Q: A tryptophan sits on one of the target's helices, with a histidine and a lysine on the turns before it. The target is a cytidine deaminase family protein from Actinomycetes, possibly just one domain of it, and the binder is a nanobody, numbered sequentially along its chain.

Target: MEDFEAHQLLKRAWAVRANAAVRGNRRVGASVLASNGQIYVGCNIQQKYHIGDVHAEVAAITAMVSMGGSKFSAIVVVSDGDGVPPCGACRDWILQFGAPDCIVLWCGENDGSSNQLPARDLMPYPPSFMPFP

Starting nanobody: QVQLQESGGGLVQPGGSLRLSCAASGRTFANDRMSWFRQAPGKEREFVATAFWDDDITFYADSVQGRFTVSRDNAKNTVYLQMNSLKPEDTAVYYCAISRFTRTRRSESYWGQGTQVTVSS

A model of the two together, with the target as the first chain:
Amino acid sequence: MEDFEAHQLLKRAWAVRANAAVRGNRRVGASVLASNGQIYVGCNIQQKYHIGDVHAEVAAITAMVSMGGSKFSAIVVVSDGDGVPPCGACRDWILQFGAPDCIVLWCGENDGSSNQLPARDLMPYPPSFMPFP
Amino acid sequence: QVQLQESGGGLVQPGGSLRLSCAASGRTFANDRMSWFRQAPGKEREFVATAFWDDDITFYADSVQGRFTVSRDNAKNTVYLQMNSLKPEDTAVYYCAISRFTRTRRSESYWGQGTQVTVSS
């Protein structure tokens, strides 16, 4: 991934965060760089009673898959306040749909710099590495 | 060497306005997140506003939305914060920062030394 692509992922994630459907809460934006070279974005969407809340990471991945992209090489997650790494459920999505060498970046409004890890470092023994039957 | 210098702080009455400037030397703004932060006595540093160099993406903390406007002059290598309808709660040292996200190396971030804003009768 080139520095220009990393910058575009960051900007797209911050831009889509503005569209978050939240109840006076933490807005989150996400962007993925798919193997087809396209960037897909998503923001968190909170239901009235929260049972079916959609996280920004999942929204970005579903947009990618729905539009024919796959195997993203990077995902960027940005949020109000302090940066928060992906939740456990989102880590599983990232490990299943990301390329083997996928990088995860996250940053909040309050952070002066980004955080970065390979996706493989997010979860030991992930179930997404097991073949589907 | 990258240096950021804030200016434009001062004492102002509630309801007044100030314009802060952040001039960069040693680097032009490019693929950067350009941000304003503030820190009041006894409190943690908090986010105020962000602008990006290559488009009109800006965003603000809820506490300043509608009152503060961030802008930039790329030719002067300078970022501005226009602060209107100032409240005593806006009293703080204001810092500017620039950062660049890259996959191939750690993010770079640079901070100014700050400028004091005091909103008081």
């Amino acid at each position: 991934m080139e520095d220009f692509e990393a910058h575009q992922l960051l900007k797209r994630a911050w831009a889509v965060r503005a569209n978050a459907a939240v109840r006076g809460n933490r807005r989150v934006g996400a962007s993925v760089l798919a193997s087809n070279g396209q960037i897909y974005v998503g923001c968190n969407i909170q239901q009235k009673y929260h049972i079916g809340d959609v996280h920004a990471e999942v929204a970005a991945i579903t947009a990618m898959v729905s539009m024919g992209g796959s195997k993203f090489s990077a995902i960027v997650v940005v949020s109000d306040g302090d940066g928060v790494p992906p939740c456990g459920a989102c880590r599983d999505w990232i490990l299943q749909f990301g390329a083997p060498d996928c990088i995860v970046l996250w940053c909040g409004e309050n952070d002066g710099s980004s955080n970065q890890l390979p996706a493989r470092d997010l979860m030991p023994y992930p179930p997404s590495f097991m073949p589907f039957p | 060497q990258v240096q950021l210098q804030e200016s434009g702080g001062g004492l102002v009455q509630p309801g007044g306005s100030l314009r802060l400037s952040c001039a960069a030397s040693g680097r032009t703004f490019a693929n950067d997140r350009m941000s304003w932060f503030r820190q009041a006595p006894g409190k943690e540093r908090e986010f105020v506003a962000t602008a990006f160099w290559d488009d009109d993406i800006t965003f603000y903390a809820d506490s300043v939305q509608g009152r503060f406007t961030v802008s930039r002059d790329n030719a002067k290598n300078t970022v501005y914060l226009q602060m209107n309808s100032l409240k005593p709660e806006d009293t703080a040292v204001y810092y500017c920062a620039i950062s660049r996200f890259t996959r191939t190396r750690r993010s770079e971030s640079y901070w100014g030394q700050g400028t004091q804003v005091t909103v008081s009768s």

How do the two meet?

A: All the structures and binding effects here come from calculation, not experiment. The nanobody's CDR2 lies along the helix bearing target H7, K11 and W14. Framework F37 and F47 meet the target loop around N110, while CDR3 reaches target D3, L10 and Q116. Each round is compared with the incumbent, the best design so far.

Q: The first round is I57W, in CDR2, where the isoleucine rests against target K11. Could it give the nanobody a tighter hold?

A: No, the predicted hold is far looser, and no reliable bound arrangement emerges. The indole is probably too bulky for the space beside the lysine. I57 stays.

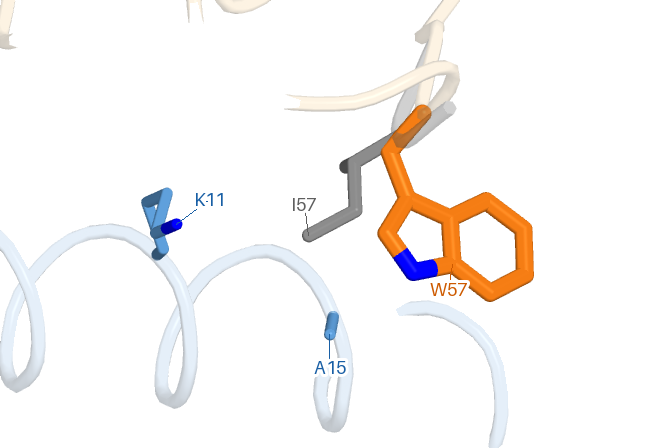
I57W overlaid on the earlier design's pose near target K11 and A15, with the old side chain gray, the new one orange and target residues blue. Only one of the repeated predictions is pictured each time, with dashes for its possible hydrogen bonds; the discussion ignores those that don't recur across predictions.

Q: Next come D32L and R33Y in CDR1. D32 grazes target H7, and R33 hydrogen-bonds to the backbone of target E109 and D111. With only these differences, would binding remain the same?

A: No, it is predicted to fall sharply, leaving no dependable model of the complex. Tyrosine may fit poorly where the flexible arginine reaches the loop, but the leucine could also be responsible. Neither is kept.

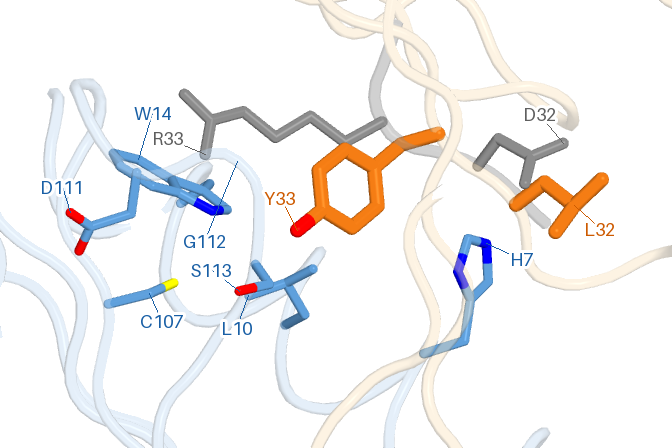
D32L and R33Y, with target H7, L10, W14 and the D111 to S113 stretch.

Q: F59 in CDR2 lies against target W14. Would F59Y strengthen the grip?

A: No, the modelled grip is much weaker, and the nanobody's placement becomes uncertain. Only a hydroxyl is added, which suggests there is little room for it or no partner to repay its burial. F59 remains.

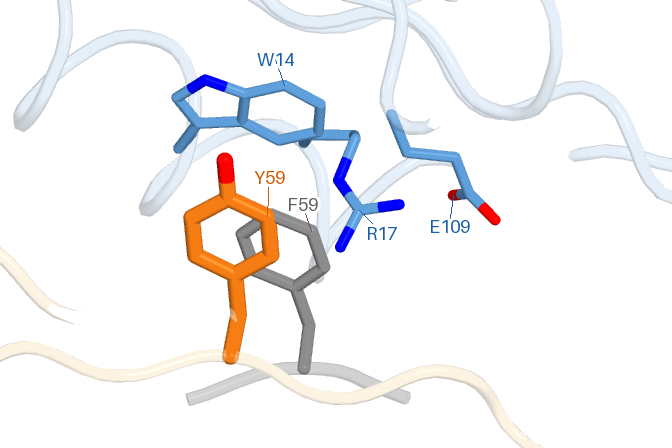
F59Y beside target W14, R17 and E109.

Q: S99 in CDR3 only brushes target G112. Is binding worse or better with S99Q?

A: Better, by prediction. Q99 packs against G112 and hydrogen-bonds to the backbone of target D111 and G112, so the longer side chain seems to span a gap that serine cannot. Nearby, nanobody F101 trades target L10 and S114 for M1, A6 and Q116. This becomes the incumbent.

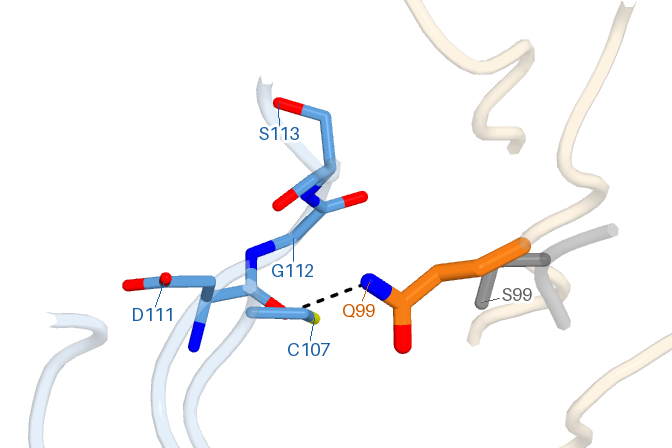
S99Q with target C107, D111, G112 and S113.

Q: Now D54Q and T104V. D54 in CDR2 hydrogen-bonds to target H7 and forms a salt bridge with K11, while T104 in CDR3 skims target Q116. Would binding suffer?

A: Yes, predicted binding suffers badly, with no credible docking. Glutamine lacks the charge that pairs with K11, a plausible cause, though the valine's share is unknown. Both are dropped.

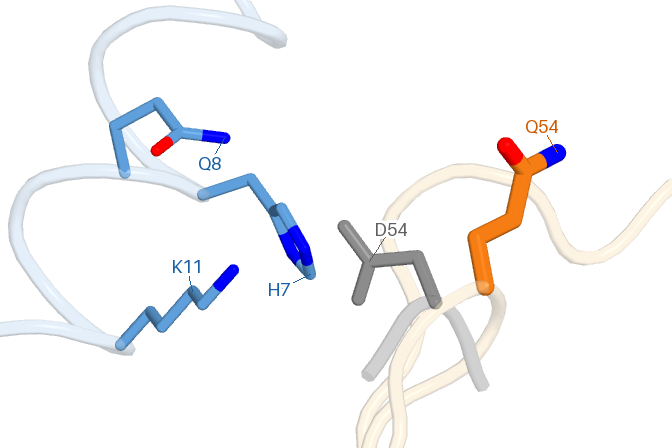
D54Q near target H7, Q8 and K11.

Q: D55 in CDR2 also forms a salt bridge with target K11, and S109 in CDR3 lightly touches target G112 and S113. Could D55N with S109N tighten the hold?

A: No, the computed hold is far looser, and the complex has no trustworthy arrangement. Asparagine keeps aspartate's shape without its charge, so the lysine may be missing a partner, but this pair cannot separate the two effects. The incumbent stands.

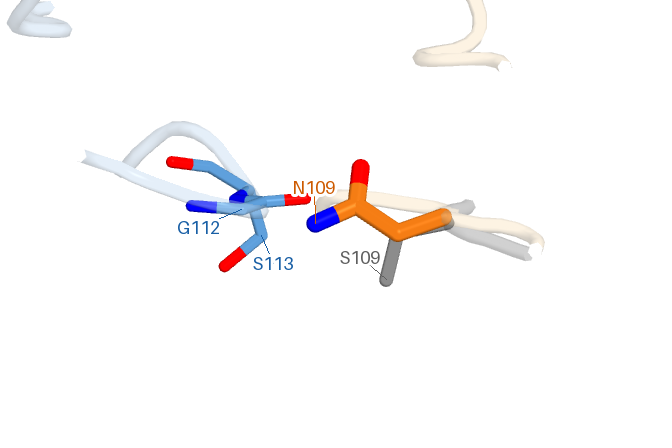
S109N overlaid on the earlier design's pose, by target G112 and S113.

Q: Take N31Q, I57L, T102S and S109N together. N31 in CDR1 contacts target H7, and I57 contacts K11. In CDR3, T102 grazes target D3 and Q116, and S109 grazes G112 and S113. Would binding stay the same?

A: No, it is predicted to increase, and all four enter the incumbent. Q31 spreads across target D3, F4 and H7, with a backbone hydrogen bond to H7. L57 adds target A15, S102 hydrogen-bonds to D3, and N109 settles against G112 and S113. Small improvements in fit may add up, though none can be singled out. Since S109N is tolerated here, D55N looks the likelier cause of the previous loss.

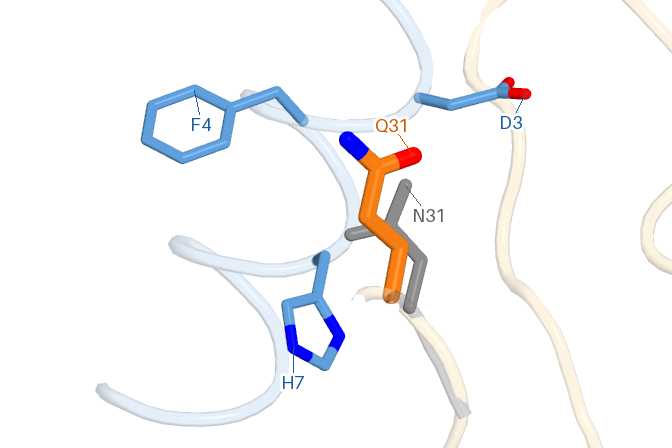
N31Q against target D3, F4 and H7.

Q: F52 in CDR2 leans on target H7 and K11. F101 in CDR3 sits against target A6, L10, L105, C107 and S114. Would F52I with F101N strengthen the grip?

A: No, the predicted grip weakens greatly, and no convincing complex forms. Asparagine is a poor chemical match for that largely nonpolar patch, and isoleucine lacks the flat face of F52. Either could account for it, and neither is kept.

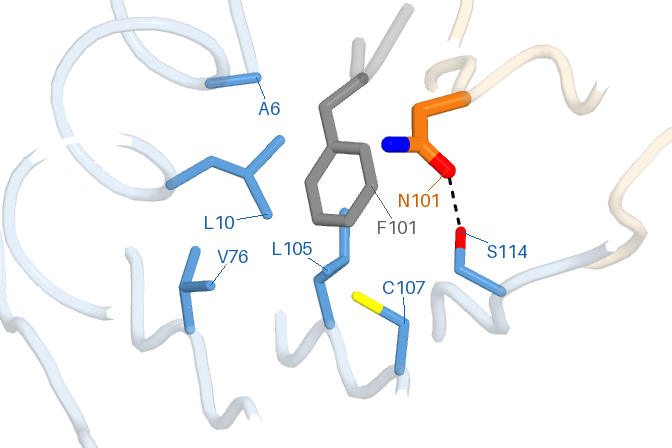
F101N among target A6, L10, V76, L105, C107 and S114.

Q: Q31 touches target D3, F4 and H7, and its backbone bonds to H7. Is binding worse or better with the reversal Q31N?

A: Neither; the prediction is about unchanged. N31 gives up F4 but retains D3, H7 and the backbone bond. The extra length apparently matters little, so the earlier gain probably comes from the other replacements in that group. The incumbent keeps Q31.

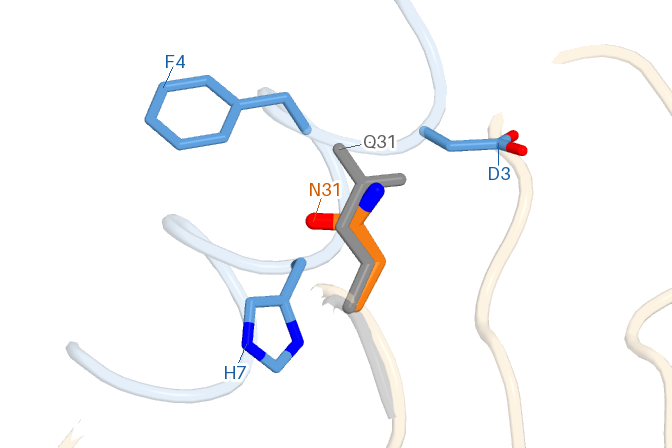
Q31N with target D3, F4 and H7.

Q: R33 now lies against target W14 and hydrogen-bonds to the backbone of E109. Would binding suffer with R33G?

A: Yes, heavily in the model, which finds no secure placement. Glycine removes the whole side chain, probably leaving a gap beside W14 and perhaps loosening CDR1. It is discarded.

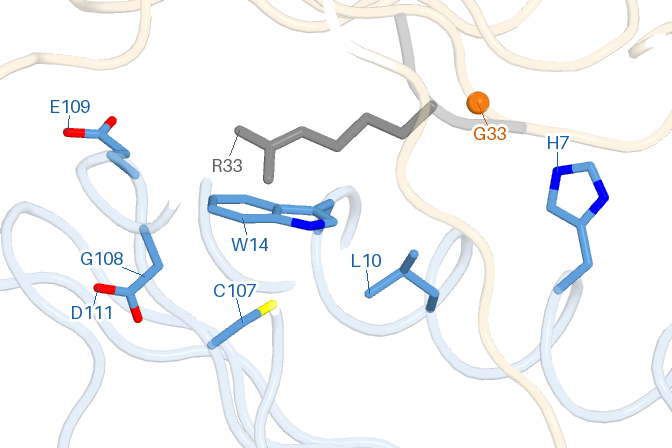
R33G with target H7, L10, W14 and loop residues E109 and D111.

Q: Nanobody R103, in CDR3, forms a salt bridge with target E5. Could R103L give a tighter hold?

A: Yes, a tighter hold is predicted. L103 packs against target E2, A6 and A74, and its backbone hydrogen-bonds to Q116. Covering those alanines with a nonpolar side chain seems worth more than the salt bridge, which may be weakened by exposure to water. L103 is carried forward.

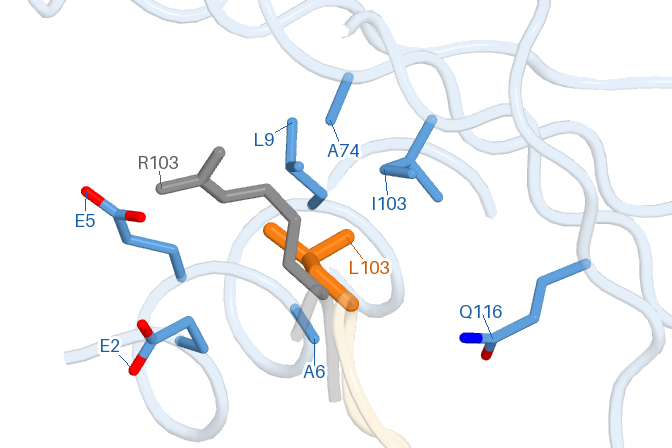
R103L among target E2, E5, A6, L9, A74 and Q116.

Q: Consider F59M and R100W. F59 still rests on target W14, and R100 in CDR3 hardly reaches target D3. Would binding remain the same?

A: No, computed binding drops steeply. M59 still meets W14 and W100 only grazes D3, so the local contacts do not explain it. Elsewhere, nanobody A30 and S107 lose hydrogen bonds to target H7 and S114, hinting at a wider shift. The incumbent is unchanged.

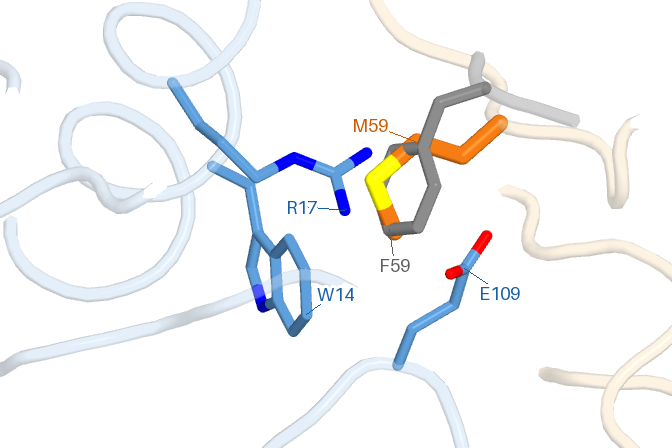
F59M next to target W14, R17 and E109.

Q: Then R33Q and F101I. R33 bonds to the backbone of target E109, and F101 contacts target L10, C107 and S114. Would these strengthen the grip?

A: Yes, they are predicted to strengthen it, and both join the incumbent. Q33 packs against target L10 and W14 and hydrogen-bonds to W14, while I101 nestles against target A6, L10 and L105. Glutamine may fill the space more suitably than glycine or tyrosine, and isoleucine, unlike asparagine, stays nonpolar. The credit cannot be divided. Nanobody Q99 also gives up its loop hydrogen bonds and rests on target S113.

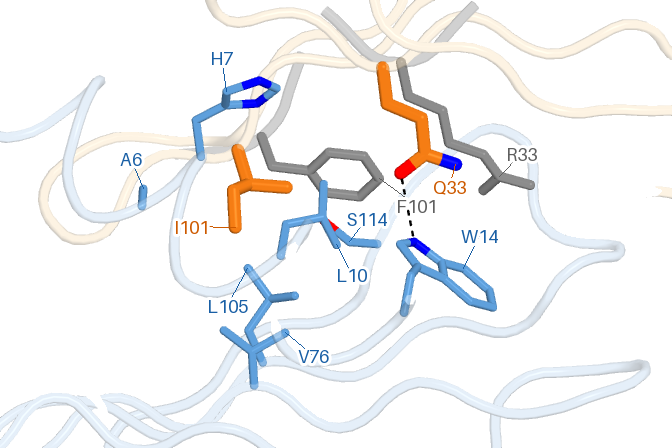
R33Q and F101I with target A6, H7, L10, W14 and L105.

Q: What about D55Y, F59D, I98L and Q99H? D55 pairs with target K11, and F59 lies on W14 and R17. In CDR3, I98 brushes target G112 and Q99 contacts S113. Is binding worse or better?

A: Much worse, as predicted. Y55 and L98 make no lasting contact, and H99 only skims S113. D59 gains a salt bridge with R17 but leaves W14 and sits near the like charge of target E109. That repulsion and the lost K11 pairing are reasonable suspects, though neither is isolated. All four are dropped.

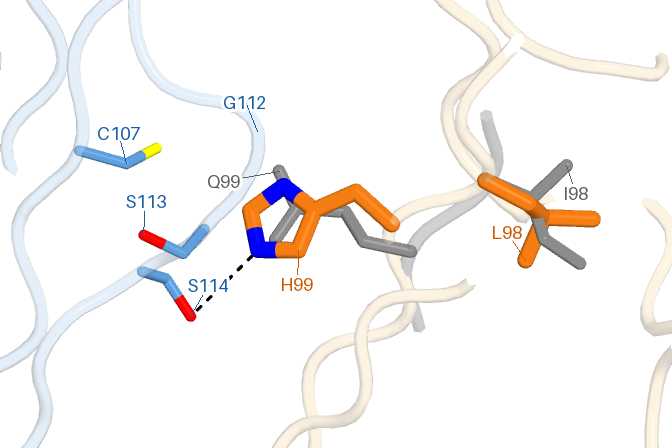
I98L and Q99H near target C107, G112, S113 and S114.

Q: D54 still bonds to target H7 and pairs with K11, and L57 covers K11 and A15. Would binding suffer with D54Q and L57T?

A: Yes, predicted binding suffers severely, with no reliable fit. D54Q has now appeared in two large losses, which points toward the aspartate's importance, although the smaller, more polar threonine may contribute. Neither is adopted.

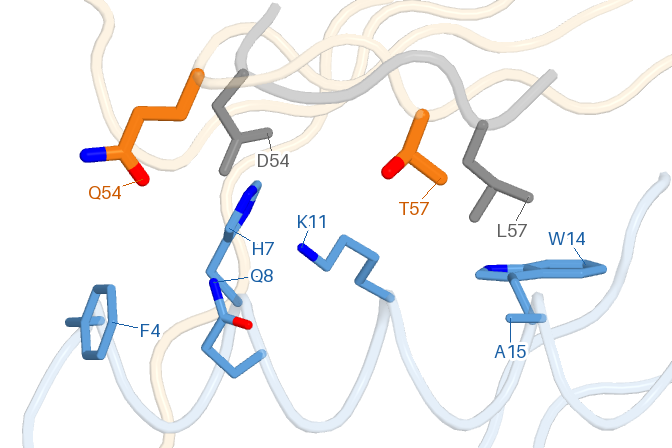
D54Q and L57T along target H7, Q8, K11, W14 and A15.

Q: Which design comes out best overall?

A: The incumbent carrying N31Q, R33Q, I57L, S99Q, F101I, T102S, R103L and S109N. Its modelled interface is confident, and it is predicted to bind far better than the starting nanobody.

Final nanobody: QVQLQESGGGLVQPGGSLRLSCAASGRTFAQDQMSWFRQAPGKEREFVATAFWDDDLTFYADSVQGRFTVSRDNAKNTVYLQMNSLKPEDTAVYYCAIQRISLTRRSENYWGQGTQVTVSS

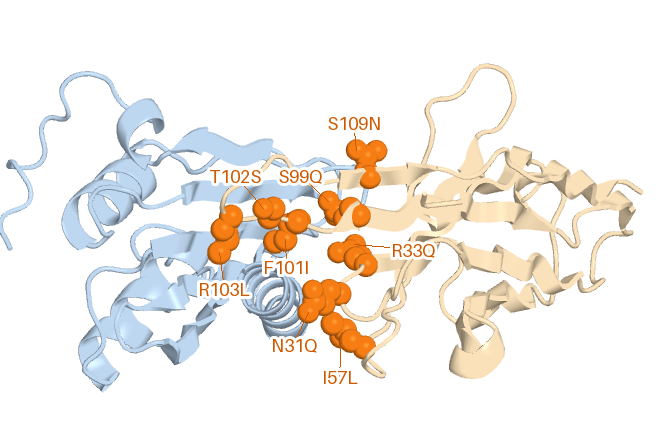
The whole final complex, with the target pale blue, the nanobody pale orange and side chains that differ from the start as orange spheres.

Q: So what does this target want from a binder?

A: Along the helix, the predictions favor aspartates at nanobody 54 and 55 facing target K11, with F52 and a medium-sized aliphatic residue at 57 alongside. Target W14 is best served by phenylalanine at 59 and a substantial polar side chain at 33, glutamine in the best design. Position 31 accepts either amide.

In CDR3 they favor nonpolar residues at 101 and 103, covering target A6, L10, L105 and A74, and glutamine over serine at 99. Framework F37 and F47 contact the loop around target N110, but are never varied.

The predictions count against tryptophan at 57, glycine at 33 and even an added hydroxyl at 59. Removing either charge facing K11, or putting a polar residue at 101, also looks unfavorable, though that evidence comes only from combined replacements.